Interviewer: The target is the putative HTH-type transcriptional regulator YxaF.

Target sequence: MSTRERILMAATHLFQLKGYHATGLNEILRKSNAPKGSLYYYFPNGKEQLALESIELTKVFVEGLIREKLSRIDDPAEAIKSAIQEMAENLDTDESEKISLKSTKKVSVNLVALETFSSNENLRKACESAFDAWQNIYAEKLIQGGFSRQKAEKLSMVIQSMVEGAIVMSLTKKSDSPFLEVAEAIPSILTRR

Starting binder: MDEQDKRILKKLAGKDPDEAQLFVMYLLYKKLKEAGGPDNISPEKQMKILDELRKEVKEVLGE

Predicted complex (target, then binder):
Amino acid sequence: MSTRERILMAATHLFQLKGYHATGLNEILRKSNAPKGSLYYYFPNGKEQLALESIELTKVFVEGLIREKLSRIDDPAEAIKSAIQEMAENLDTDESEKISLKSTKKVSVNLVALETFSSNENLRKACESAFDAWQNIYAEKLIQGGFSRQKAEKLSMVIQSMVEGAIVMSLTKKSDSPFLEVAEAIPSILTRR
Amino acid sequence: MDEQDKRILKKLAGKDPDEAQLFVMYLLYKKLKEAGGPDNISPEKQMKILDELRKEVKEVLGE
Repeated sequence: MSTRERILMAATHLFQLKGYHATGLNEILRKSNAPKGSLYYYFPNGKEQLALESIELTKVFVEGLIREKLSRIDDPAEAIKSAIQEMAENLDTDESEKISLKSTKKVSVNLVALETFSSNENLRKACESAFDAWQNIYAEKLIQGGFSRQKAEKLSMVIQSMVEGAIVMSLTKKSDSPFLEVAEAIPSILTRR
Repeated sequence: MDEQDKRILKKLAGKDPDEAQLFVMYLLYKKLKEAGGPDNISPEKQMKILDELRKEVKEVLGE
């Protein structure tokens, strides 16, 4: 990996584990094994630039995972329920799906969003863009399954909110039960009316 | 994925699954950027790139 790549990956990992404010530039350099001074050479806008690029990387990756999981089942309620069940760590699958499930669980932008929504407009907007992209994938699936656009948009917001809440509660409780409870609720929440 | 990326992935997967996950995440981002960026490619093409990467990861990790 190039020096730029090592720095970006180290920053992404640390922002996911510790958040934006608790992560220092020297810590990123040590973790990336990058030369002193190289960070500002590759990232002239420093920590904010690293966070913006980290959020974009996360947005694109999670977007792809959600689309792939939802593509497996035609019925929207069953597809969304199944996707949320797979976010639970106890769904043991092949190595590539294990990596995907860990990624979804650990790579949300909610920690950065909560830290920065009132203090950094660029990071707030980047996190909003990520949530909107993920939410829209649920809406697209519902529309394809016969929901009106208006209903699909409302339900996709509920679904995205429940998934983000399940991430926080699952990490805090050290338990997959929040994901399993959300998944079980999906069929009763999703009505075409 | 080139041969160096395959070696890196094998090494990380044996040592630290979280670092292996981040490397796969980075590889997807890099592939999408090389294809014109996620905003400039269709969702169908994005899915194809992801599926090809998933198959390569599975092959490298011996599954």

Designer: Every structure and outcome here is a computed prediction, not a laboratory measurement.

Interviewer: How does Y29->F in the binder affect binding?

Designer: Unfavourably: predicted binding suffers, so the starting design remains the baseline. Y29, in helix 2, rests against target L57, while phenylalanine cannot be placed reliably. The hydroxyl may matter, but the contacts don't show how.

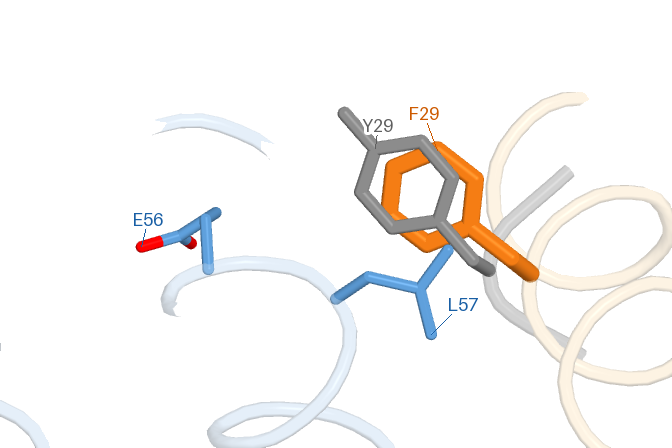
Y29->F near target E56 and L57, with the old side chain gray, the new one orange and target residues blue. Each close-up shows one of several predicted models, with close polar atoms joined by dashes; the discussion ignores those that don't recur across predictions.

Interviewer: Is the L61->P mutant a gain or a loss, in your view?

Designer: Seemingly neither; predicted binding is similar, and the baseline stays. L61, in helix 3, touches target E95, whereas proline has no lasting partner. That contact appears dispensable.

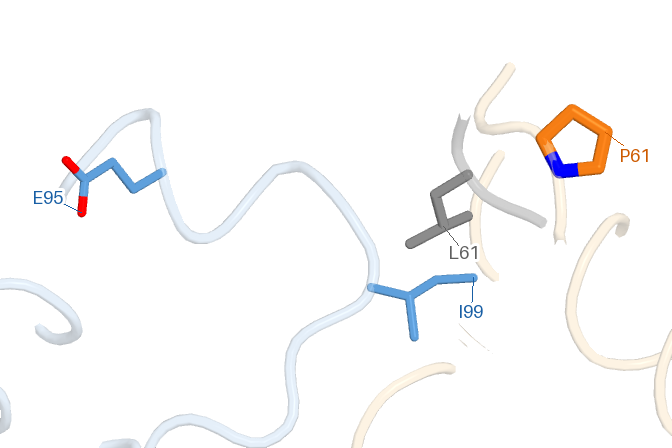
L61->P near target E95 and I99.

Interviewer: D51->R: good idea or bad idea for binding?

Designer: Good idea; predicted affinity rises, and this becomes the baseline. D51, in helix 3, has no consistent contact with the target. Arginine, longer and oppositely charged, forms a salt bridge with target E68 and a hydrogen bond to S71, which probably explains the gain.

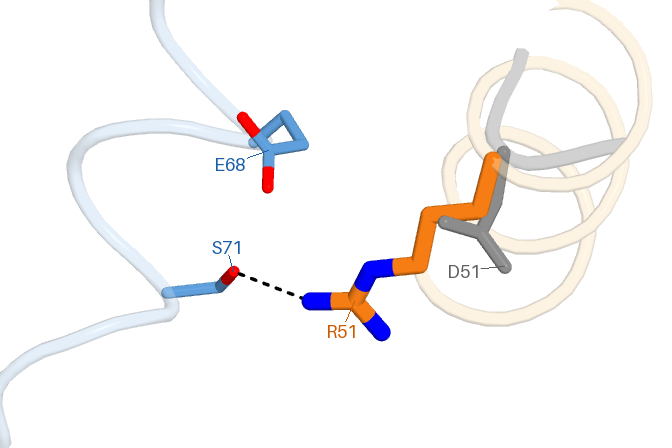
D51->R beside target E68 and S71.

Interviewer: Say we put in L28->F. Gain, loss or no real change?

Designer: A predicted gain, and it is kept. From helix 2, leucine meets only target F61, while phenylalanine covers V60 too, presumably filling that hydrophobic surface better. Elsewhere, binder E19 picks up target H13 and binder R54 reaches target L101, while binder I8 and L50 lose target M1 and E68, respectively.

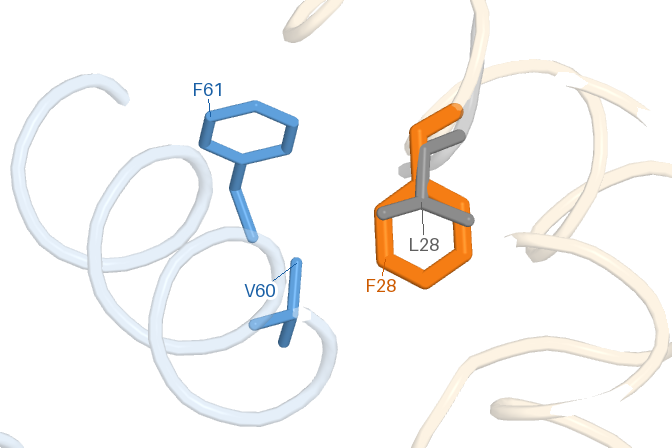
L28->F beside target V60 and F61.

Interviewer: Characterise the effect of D18->P.

Designer: Unfavourable: modelled binding weakens, so D18 stays. This helix 2 aspartate lies against target K106 and forms a salt bridge with it. Proline holds no stable contact, and the lost charge pair seems to outweigh new contacts from binder A13 and A20 to target I99.

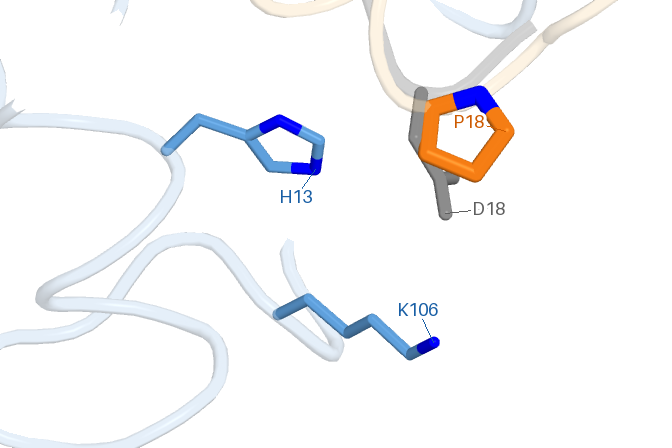
D18->P near target H13 and K106.

Interviewer: Would you call R54->F a gain or a loss?

Designer: A gain in the prediction, and it joins the baseline. R54, in helix 3, forms salt bridges with target E68 and E97 and touches L101, but sits near the target's positive R72. Phenylalanine nestles against target F61, L65 and L101, and binder A20 gains target I99. Hydrophobic packing and relief from repulsion apparently outweigh the bridges.

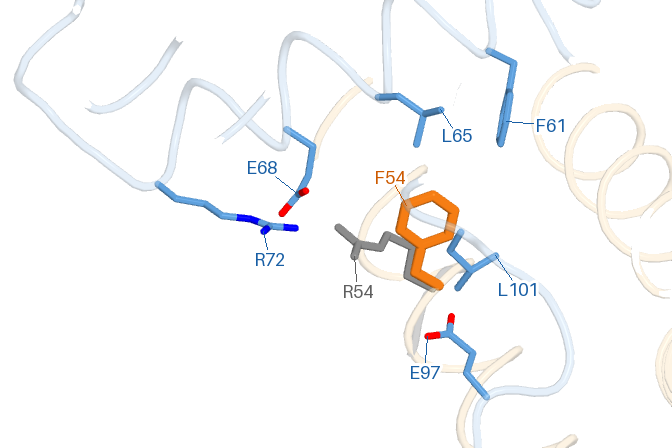
R54->F among target F61, L65, E68, R72, E97 and L101.

Interviewer: D18->N + M25->K: good idea or bad?

Designer: Bad; predicted binding drops sharply, and neither is kept. Asparagine loses the salt bridge to target K106. M25, in helix 2, sits among target L57, T58, F61 and V107. Lysine keeps L57 and F61 and hydrogen-bonds to T58, but loses V107 and brings a charge into mostly nonpolar surroundings. Either substitution could be costly, and their effects can't be separated.

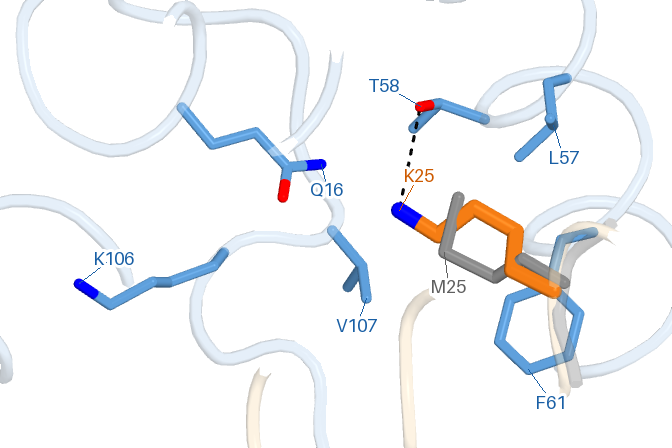
M25->K with target Q16, L57, T58, F61, K106 and V107.

Interviewer: Suppose we introduce L22->I. Gain, loss or no real change?

Designer: A computed gain, carried forward. In helix 2, isoleucine keeps leucine's contacts with target M9, T12 and H13 and adds Q16, although binder Y26 loses target M9. Branching nearer the backbone may suit this surface better.

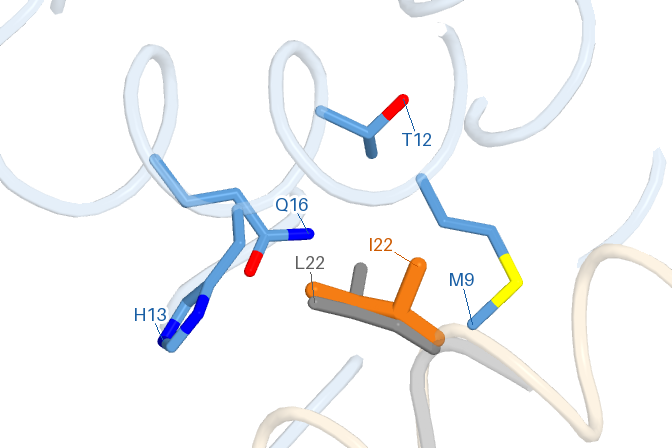
L22->I beside target M9, T12, H13 and Q16.

Interviewer: What does F28->V do to binding?

Designer: Predicted binding suffers greatly, so F28 stays. The ring spans target V60 and F61, while valine reaches only F61. Binder E19, I22 and Y29 also lose contacts, though Y26 gains some. With leucine also behind phenylalanine, this position seems to need a large hydrophobic group.

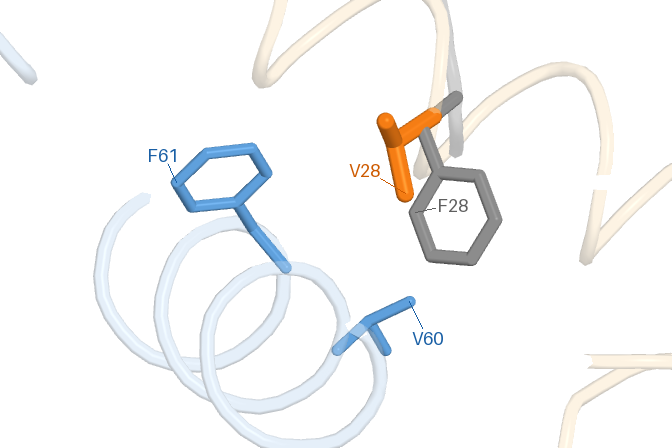
F28->V beside target V60 and F61.

Interviewer: Is the Q4->E mutant a gain or a loss?

Designer: A wash, as modelled, so the baseline stands. Glutamine and glutamate alike only graze target M1 from helix 1, so the added charge probably has little to act on.

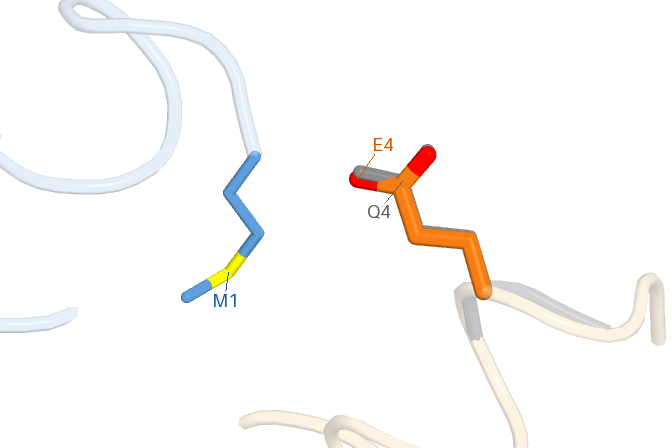
Q4->E near target M1.

Interviewer: And D18->H + L50->K, good idea or bad?

Designer: Bad; expected affinity falls steeply, and both are dropped. Histidine hydrogen-bonds to target H13 and Q16 and touches L17, but loses the salt bridge to K106. In helix 3, L50 lies against target F61 and G64; lysine shifts to G64, L65 and E68. Binder I22 and M47 also lose contacts. The missing bridge, a charge beside hydrophobic residues, or both could be responsible.

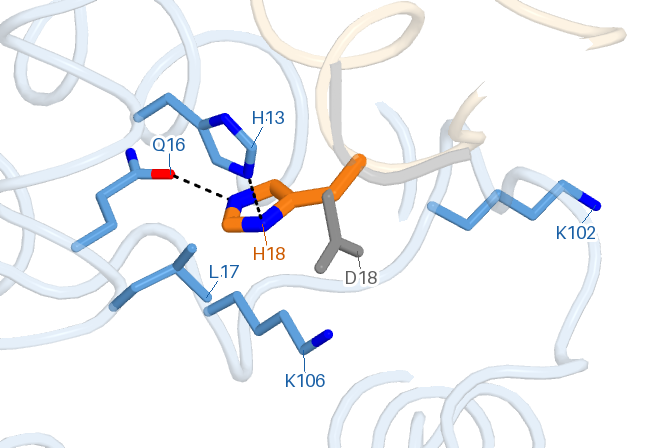
D18->H among target H13, Q16, L17, K102 and K106.

Interviewer: Say the binder carries L32->Y. Gain, loss or no real change?

Designer: No real change is predicted, and L32 stays. This helix 2 leucine just brushes target V60. Tyrosine presses on it more fully, but binder P38 loses its own contact there. That may be an even trade, despite added contacts from binder A13 and Y26.

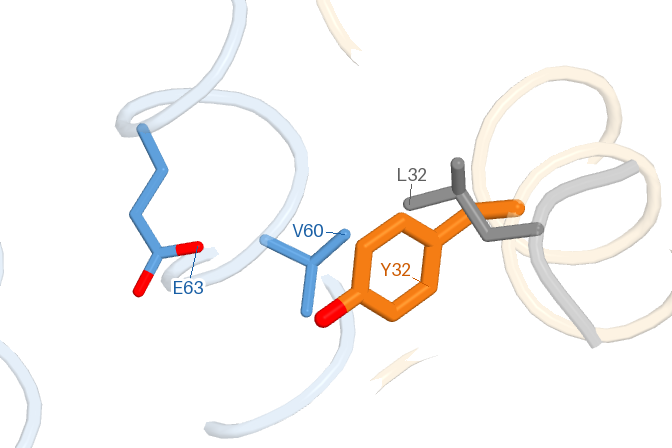
L32->Y near target V60 and E63.

Interviewer: Characterise the effect of M47->R.

Designer: Neutral: computed binding is essentially unaltered, and the baseline holds. Both side chains reach from helix 3 to target R67, E68 and S71, and arginine adds no salt bridge. Binder F28 gains target G64 while binder R51 loses its hydrogen bond to target S71, changes that may cancel.

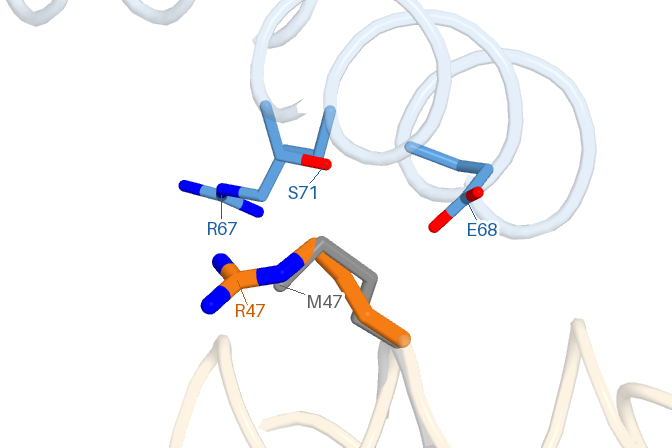
M47->R beside target R67, E68 and S71.

Interviewer: In your view, is Y29->I a gain or a loss?

Designer: A predicted loss, so Y29 stays. Tyrosine now spans target E56, L57 and V60, and isoleucine misses E56. Binder I8 and I22 lose contacts too, while Y26 gains some. Since phenylalanine also falls short, the full length of tyrosine, hydroxyl included, may be what counts.

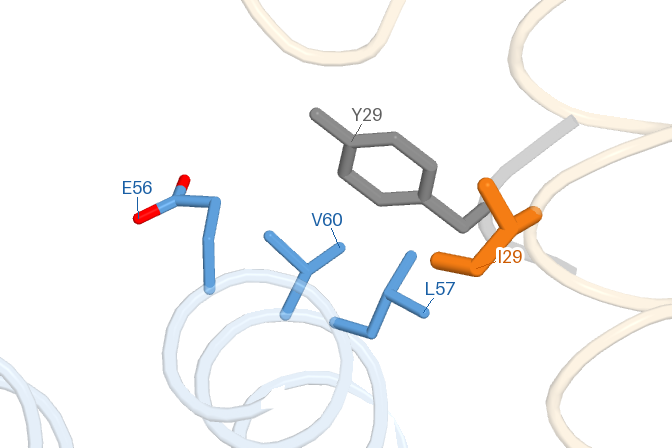
Y29->I beside target E56, L57 and V60.

Interviewer: Y26->L + M47->I: good idea or bad?

Designer: Good; predicted affinity rises, and both enter the baseline. In helix 2, leucine gives up tyrosine's hydrogen bond to target E5 but still touches it and adds M9. Isoleucine keeps target R67 and E68 and releases S71. Binder K30 gains a salt bridge to target E5, and binder F28 and L50 reach target G64 and E68, respectively, though binder I22 loses target Q16. The helices may settle more snugly, but neither substitution can be credited alone.

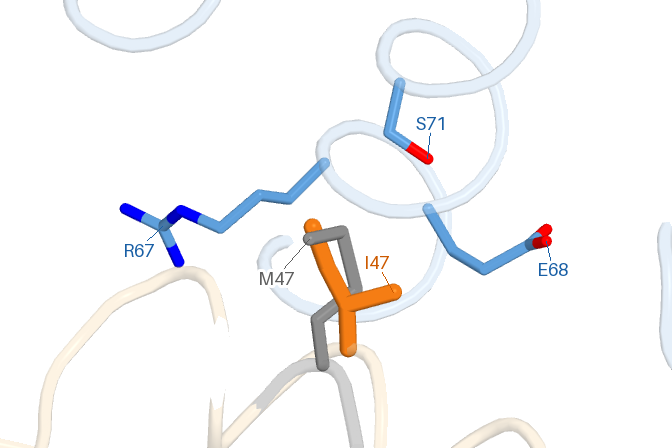
M47->I beside target R67, E68 and S71.

Interviewer: Which design comes out best overall?

Designer: The one with L22->I + Y26->L + L28->F + M47->I + D51->R + R54->F. It is predicted to bind far better than the start, with a confidently modelled interface.

Its sequence: MDEQDKRILKKLAGKDPDEAQIFVMLLFYKKLKEAGGPDNISPEKQIKILRELFKEVKEVLGE

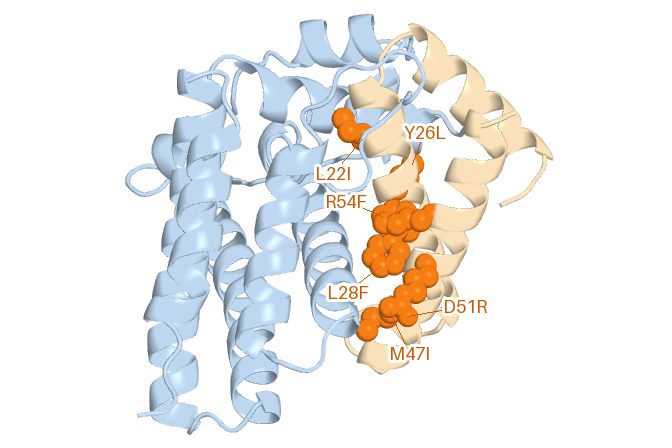
The whole final complex, with the target pale blue, the binder pale orange and side chains that differ from the start as orange spheres.

Interviewer: What does this target want from a binder?

Designer: The predictions favour a hydrophobic core on binder helices 2 and 3, with M25 and aromatic rings at 28 and 54 gathered around target F61. Beside it, they favour isoleucine at binder position 22, against target M9, T12 and H13, and tyrosine at 29, over target L57. Aliphatic residues at binder positions 26 and 47 are supported only as a pair. At the edges, charges should be complementary, as in binder D18 with target K106 and binder R51 with target E68.

They disfavour shrinking binder position 28, trimming Y29 or removing the negative charge at 18. Lysine at 25 or 50 is suspect too, although each appears only alongside a D18 substitution.